# Side-chain swaps in a minibinder against nitroreductase

The target is nitroreductase.

Target sequence: MVAPLTRTRAFRAIGPVALPPAERVMAVLTRGRVQLSGLLVPSLVLHSTGARSGEPRDTYLMYTPDGPGRAIIAGTSFAQEKHPAWTYNLLAHPDAAITVRGRRIAVRARLITAADEREAAWARIEAQWPGYRAYERDSGRVVRLFRLTHQA

Starting binder: SLEEILKKLKEFFENVENFSEEEFIEIFLKLFSEFSEELLKLPGIKEVYKRLFFKLIAYYRAYMYSLFPPDDEELEKKREEVLEAIEEALRAQ

Folding the sequences together gives this model.
């Protein structure tokens, strides 16, 4: 009897997995036009420099706050097999900027490589986005995780 | 019941400053899910409950953004709006 929220598995994998009733209410209230899953996670615009071109690139990304002046972004790209282009941009040009709710913030990006640091970062992501790491398993690659640090 | 979850939401938001980030997320999502379950039992969702539903979403978003970068003024404004919407919903019981 409940509205078929189960048809949009990709959206459920983006947002909190434990909220099927809330997704059903959203579907009722918006006639299925609005998905709750994308509204509950904070997002930013990453302003990166093209790895080869040197040209400015803007990418909308979800992020995980990681303490004062720090955030984590993940190159999950909804389980696509290839790494997103913006991850190559940050590897080549780690000084970047983000815009969060209209505020432009200079950041430095660092790839998280050590196994214990990666596990801690994933634990932090999943505390806010239960089940999000499934995108890594489904992508068939090791997802690139970057810690962004505010540059005063 | 709907009245019971509304009272739990009120208590939660009256004391929200006392929760760690992990506690906030866990408790909020549980209560939001319970509220949503109660709404689905209704033959139609009255405007007062629809308004509260969206105010809860707005608060959660403000909370997440306040963790980076900080914006305490926005978060407290959203908290007050949620409490107002809860009271309106309780009056409709």
């Amino acid at each position: 009897m409940v509205a078929p929220l189960t048809r949009t598995r990709a959206f459920r994998a983006i947002g909190p997995v434990a909220l099927p009733p809330a997704e059903r209410v959203m579907a009722v209230l918006t006639r299925g036009r609005v998905q709750l899953s994308g509204l509950l996670v904070p997002s930013l615009v990453l302003h990166s420099t093209g790895a080869r071109s040197g040209e400015p690139r803007d990418t909308y990304l979800m992020y995980t706050p990681d303490g004062p002046g720090r955030a984590i972004i993940a190159g999950t790209s909804f389980a696509q097999e290839k790494h997103p282009a913006w991850t190559y941009n940050l590897l080549a040009h780690p000084d970047a900027a983000i815009t969060v709710r209209g505020r432009r913030i200079a950041v430095r990006a660092r790839l998280i490589t050590a196994a214990d640091e990666r596990e801690a970062a994933w634990a932090r992501i999943e505390a806010q986005w239960p089940g999000y790491r499934a995108y890594e398993r489904d992508s068939g690659r090791v997802v690139r995780l970057f810690r962004l640090t505010h540059q005063a | 019941s709907l009245e019971e979850i509304l009272k739990k939401l009120k208590e939660f938001f009256e004391n929200v400053e006392n929760f760690s980030e992990e506690e906030f997320i866990e408790i909020f999502l549980k209560l939001f899910s319970e509220f949503s379950e109660e709404l689905l039992k209704l033959p139609g969702i009255k405007e007062v409950y629809k308004r509260l539903f969206f105010k809860l979403i707005a608060y959660y978003r403000a909370y997440m953004y306040s963790l980076f970068p900080p914006d305490d003024e926005e978060l407290e404004k959203k908290r007050e709006e949620v409490l107002e919407a809860i009271e309106e919903a309780l009056r409709a019981q």

All structures and outcomes here are computed predictions, and none has been tested by experiment.

## 1. Y to R at position 60

The starting design is our template, and its Y60, on helix 3, rests against the target's L40. With arginine in its place, predicted binding worsens.

R60 still reaches L40, but farther along the binder, Y65 and F68 lose hydrogen bonds to the target's S43 backbone and Y63, respectively. The swap may disturb how the end of helix 3 sits.

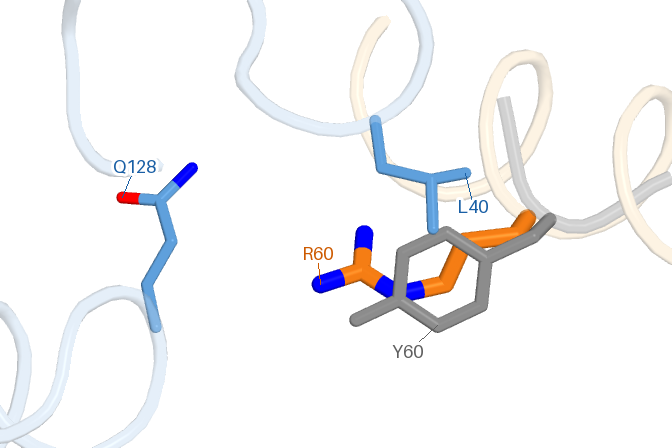
Y to R at position 60, with the old side chain in gray, the new one in orange, and target residues L40 and Q128 in blue. Only one of the repeated predictions is pictured each time, with dashes for its possible hydrogen bonds; a bond that most other predictions lack is treated as absent in the text.

## 2. I to V at position 25

The binder's I25, on helix 2, only grazes the target's A127 and Q128. If it is shortened to valine, the binder is predicted to bind less strongly.

V25 makes no lasting contact with the target. The missing carbon may have supplied a little packing at the rim, or valine may simply suit the helix less well.

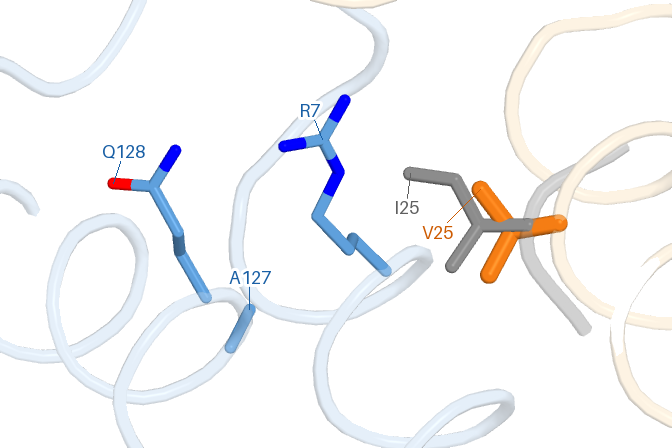
I to V at position 25, with target residues R7, A127 and Q128.

## 3. F to H at position 54

On binder helix 3, F54 lies against M26 and L29 of a target helix. If histidine replaces it, predicted binding goes down sharply.

The variant cannot be placed on the target with confidence, so there are no new contacts to read. A smaller, polar ring is probably a poor partner for methionine and leucine, which offer its nitrogens little in exchange for lost water.

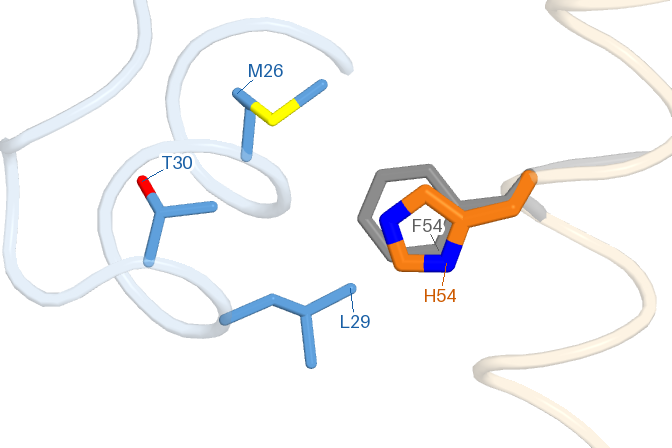
F to H at position 54, laid onto the template's pose, with target residues M26, L29 and T30.

## 4. Y to W at position 65

The binder's Y65, late in helix 3, touches the target's P42, Y63, V100 and R101 and hydrogen-bonds to S43. Were the binder to take on tryptophan here, the expected result would be weaker binding.

W65 keeps only P42 and R101, and the binder's F68 loses its backbone hydrogen bond to the target's Y63. The bulkier indole lacks a hydroxyl and seems unable to reproduce the tyrosine's fit.

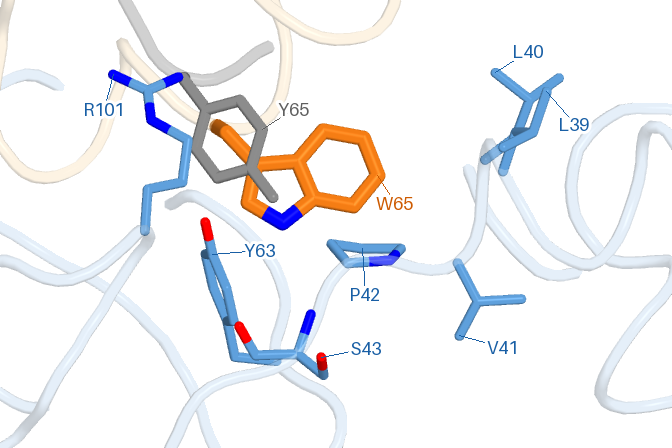
Y to W at position 65, with target residues including P42, S43, Y63 and R101.

## 5. F to W at position 53

F53, on binder helix 3, nestles among the target's A22, V25, M26 and L29. Swapping in tryptophan leaves a far weaker binder in the prediction.

No dependable pose emerges. Tryptophan is still aromatic and largely nonpolar, so shape is the likely problem: this face of the target helix may have no room for a fused ring.

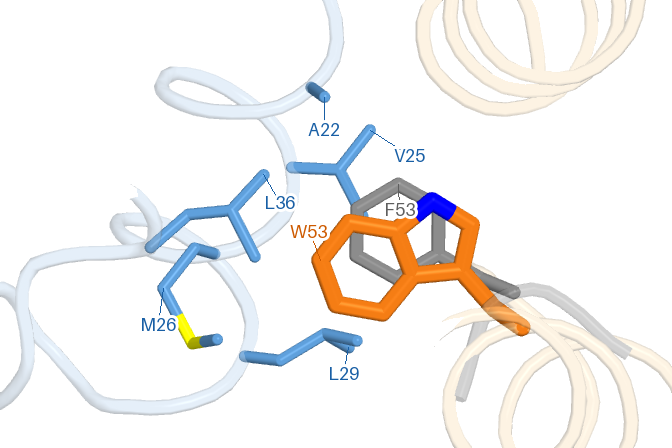
F to W at position 53, with target residues A22, V25, M26, L29 and L36.

## 6. I to S at position 45 and E to Q at position 74

The binder's loop residue I45 touches the target's L29, while E74, on helix 4, forms a salt bridge with the target's R101. With serine and glutamine in their respective places, modelled binding worsens greatly.

The binder's placement becomes uncertain. Serine gives up hydrophobic surface and glutamine gives up the charge, so either swap, or both, could be responsible.

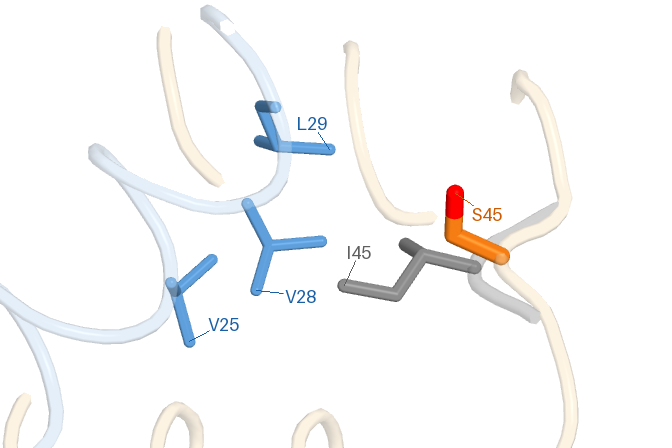
I to S at position 45, laid onto the template's pose, with target residues V25, V28 and L29.

## 7. E to K at position 26

E26, on binder helix 2, has no consistent partner on the target. If it becomes lysine, the binder is expected to bind less strongly.

K26 finds no partner either, so the contacts do not explain the result. Reversing the charge might act through longer-range electrostatics.

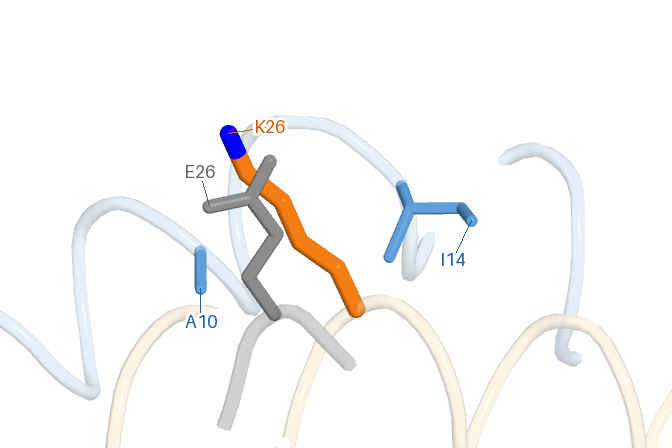
E to K at position 26, with target residues A10 and I14.

## 8. P to Q at position 70

The binder's P70 sits in the loop after helix 3, where its backbone hydrogen-bonds to the target's R103. If glutamine is put there, computed binding falls steeply.

The prediction settles on no reliable arrangement. Glutamine could in principle make the same backbone bond, which suggests that proline matters because its ring holds the loop in shape.

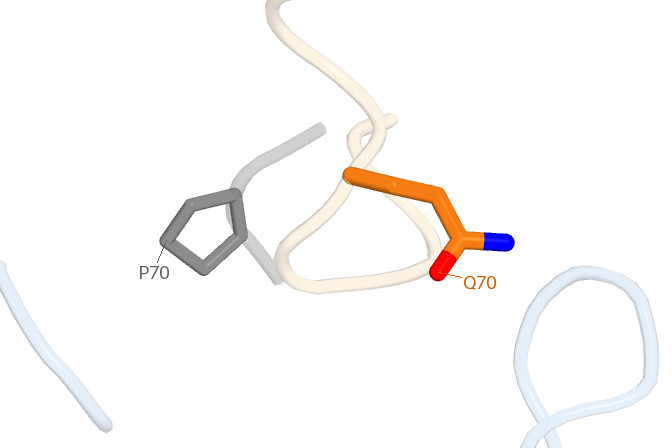
P to Q at position 70, laid onto the template's pose, with no target residue near enough to draw.

## 9. Y to R at position 65 and F to A at position 68

The binder's Y65 lies among the target's P42, S43, Y63, V100 and R101. F68, at the end of helix 3, touches the target's Y63, P65, G69, R70, A71 and I98. Were they to become arginine and alanine, the predicted result would be a loss of binding strength.

R65 only brushes the target's R7, A68 holds no contact, and the pose shifts, with the binder's E21 trading its salt bridge to the target's R124 for one to R7. Removing both rings probably unmoors this end of the helix, though their contributions cannot be separated.

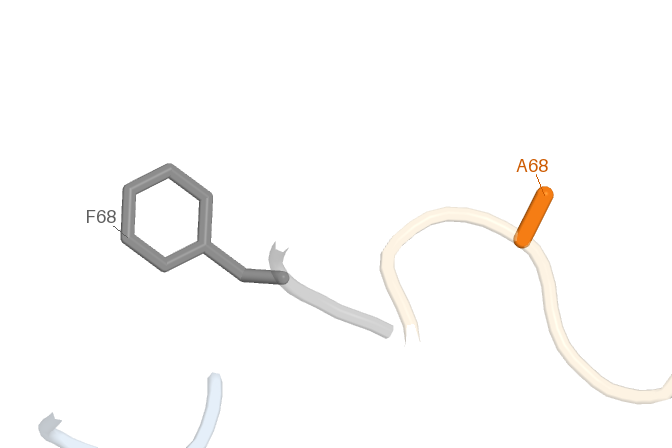
F to A at position 68, with the template laid onto the variant's pose and no target residue near enough to draw.

## 10. M to E at position 64

M64, on binder helix 3, contacts the target's P42 and Q128. Swapping in glutamate is predicted to leave a weaker binder.

E64 keeps P42 but lets go of Q128, and the binder's P69 comes away from the target's R103. A carboxylate is presumably harder to bury here than methionine's nonpolar tip.

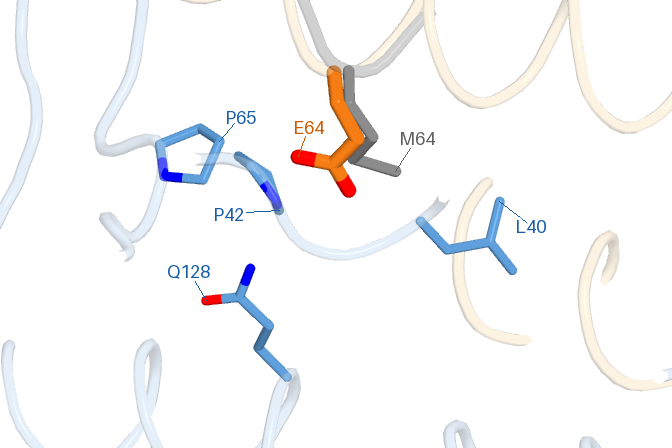
M to E at position 64, with target residues L40, P42, P65 and Q128.

## 11. F to A at position 53

This variant returns to the binder's F53, which covers the target's A22, V25, M26 and L29. With alanine there, predicted binding worsens severely.

The complex has no trustworthy pose. Alanine probably leaves a hollow where tryptophan caused crowding, so the two variants together point to a site sized for phenylalanine.

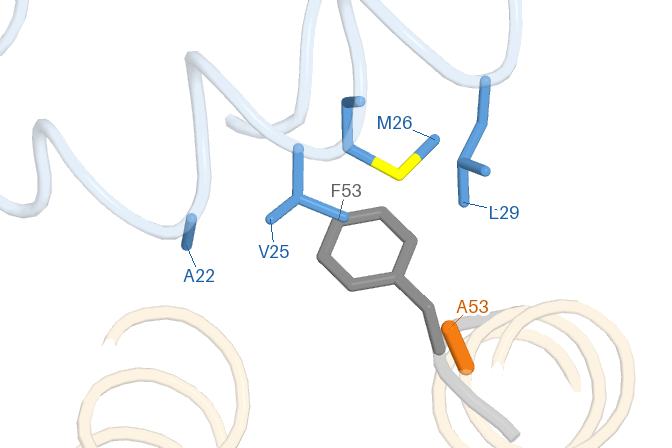
F to A at position 53, with target residues A22, V25, M26 and L29.

## 12. L to H at position 29 and Y to R at position 60

The binder's own L29, on helix 2, touches the target's L19, and its Y60 meets the target's L40. If histidine and arginine go in together, the binder is predicted to bind more strongly. This variant becomes the template.

H29 stays against L19. R60 keeps its packing and adds a hydrogen bond to the target's L40 backbone, while the binder's M64 gains the target's P65. The arginine alone was unfavorable in variant 1, which also had the P65 contact but lacked that hydrogen bond. Histidine therefore helps when R60 is present, perhaps by subtly reseating the binder, but its effect alone is untested.

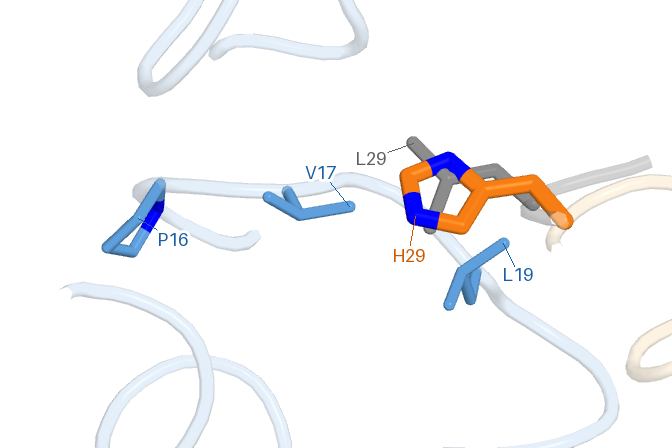
L to H at position 29, with target residues P16, V17 and L19.

## 13. S to T at position 33

A turn along binder helix 2, S33 skims the target's L19 and P21. If threonine takes its place, predicted binding goes up, and the swap joins the template.

T33 now sits firmly against P21, although the binder's F68 loses touch with the target's P65. The added methyl likely fills a small gap beside the P21 ring without sacrificing the hydroxyl.

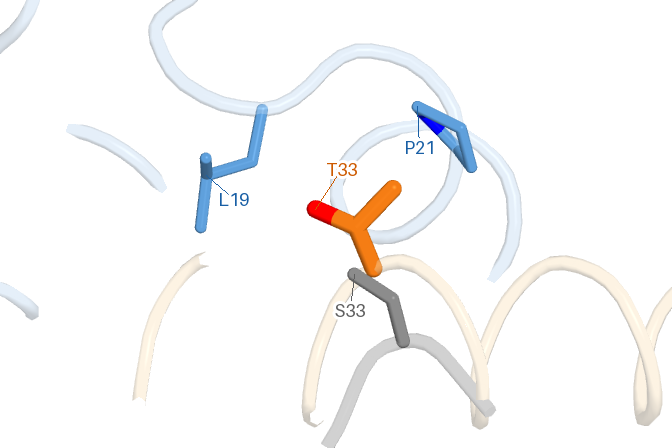
S to T at position 33, with target residues L19 and P21.

## 14. P to I at position 69

The binder's loop residue P69 leans on the target's V100, R103 and I105. Were it to become isoleucine, the result would be an improvement in modelled binding. This swap is carried forward too.

I69 packs against the target's strand residues I105 and H150. The binder's F68 gains a backbone-to-backbone hydrogen bond with the target's G69, and Y65 gains a hydrogen bond to the target's R103. In exchange, the binder's R60 and M64 lose the target's Q128, Y65 loses P42, and the binder's R61 approaches the like-charged target R101. A freer backbone and a larger hydrophobic side chain may let the loop settle well enough to outweigh those costs.

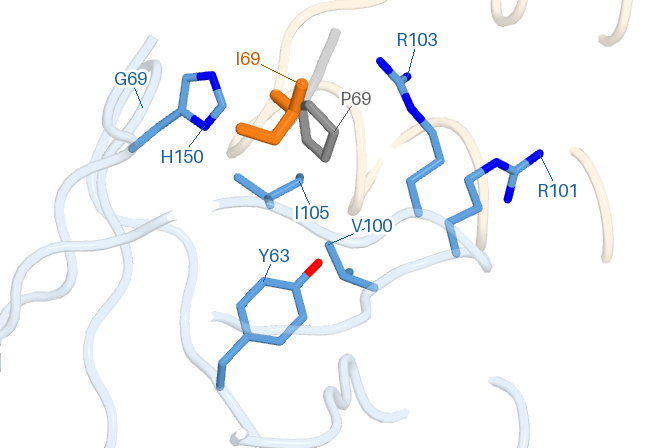
P to I at position 69, with target residues including G69, V100, R103, I105 and H150.

## 15. L to W at position 67 and F to M at position 68

At the end of binder helix 3, L67 touches the target's P65, and F68 lies against the target's Y63, G69, R70, A71 and I98. Swapping in tryptophan and methionine leaves a much weaker predicted binder, and the template stands.

W67 spreads over the target's P65, G67 and P68 and takes over the backbone bond to G69. M68 reaches only G69 and R70, and the binder's recently gained contacts with the target's R103 and H150 disappear. Losing the phenyl ring is a plausible cause, but the tryptophan's bulk could also be displacing the segment.

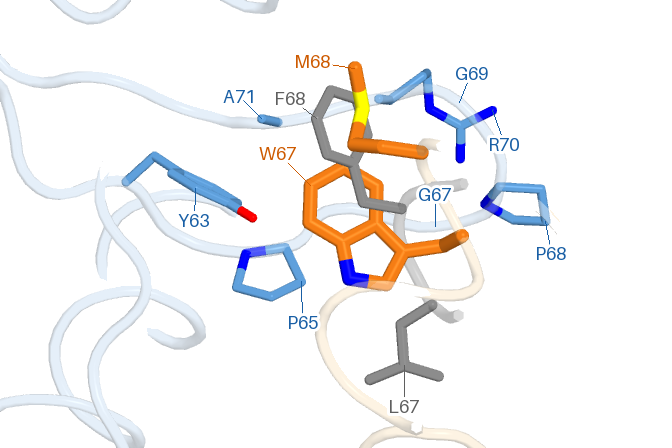
L to W at position 67 and F to M at position 68, with target residues including Y63, P65, P68, G69 and R70.

## 16. S to T at position 36 and R to S at position 60

S36, on binder helix 2, contacts the target's P21 and A22, while R60 packs against and hydrogen-bonds to the target's L40. With threonine at 36 and serine at 60, expected binding worsens greatly, and neither swap is kept.

T36 adds the target's V25 and a hydrogen bond to the A22 backbone, but the binder's F53 loses A22, and S60 scarcely reaches L40. The cost may come from shortening residue 60, from threonine intruding on the sensitive F53 site, or from both.

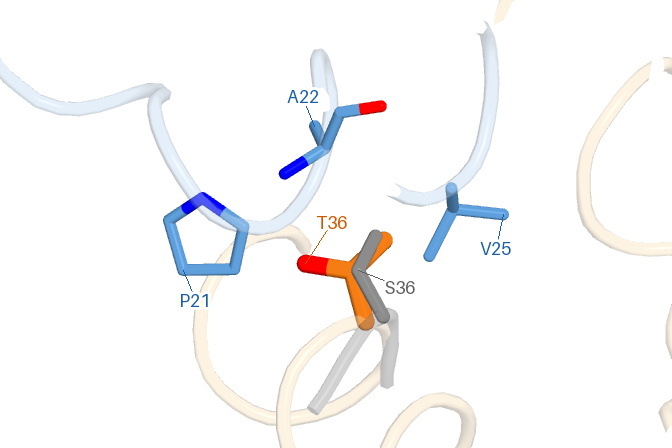
S to T at position 36, with target residues P21, A22 and V25.

## The best design and what the target wants

The best design is variant 14, which carries L to H at position 29, S to T at position 33, Y to R at position 60 and P to I at position 69. It is predicted to bind far better than the start, with a confidently modelled interface.

Final binder: SLEEILKKLKEFFENVENFSEEEFIEIFHKLFTEFSEELLKLPGIKEVYKRLFFKLIAYRRAYMYSLFIPDDEELEKKREEVLEAIEEALRAQ

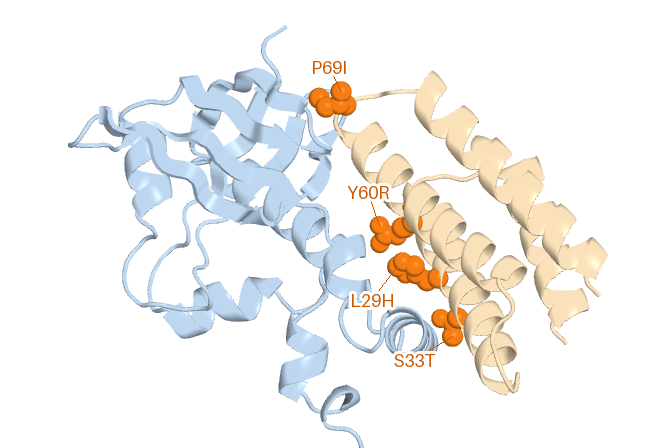
The whole final complex, with the target in pale blue, the binder in pale orange, and the side chains that differ from the start as orange spheres.

The predictions favor close-fitting hydrophobic cover for the target helix running from P21 to L29. Phenylalanines at binder positions 53 and 54 are central to it, surrounded by the binder's F32, L39, L40 and I45. At its edge, near the target's L19 and P21, they favor threonine at binder position 33 and histidine at 29, the latter together with an arginine at 60 that reaches the target's L40 backbone.

At the far end of helix 3, they favor nonpolar methionine at binder position 64 and tyrosine at 65, followed in the loop by hydrophobic isoleucine at 69 and rigid proline at 70. The binder's F68 ring and the salt bridge from E74 to the target's R101 also look worth keeping, although these, like I45, are only ever swapped alongside another residue.

The predictions argue against resizing the binder's F53, putting polar or charged groups at 54 or 64, enlarging Y65, or loosening the loop at 70. Even the rim calls for care, since trimming I25 or reversing the charge of E26 lowers predicted binding despite little or no direct contact with the target.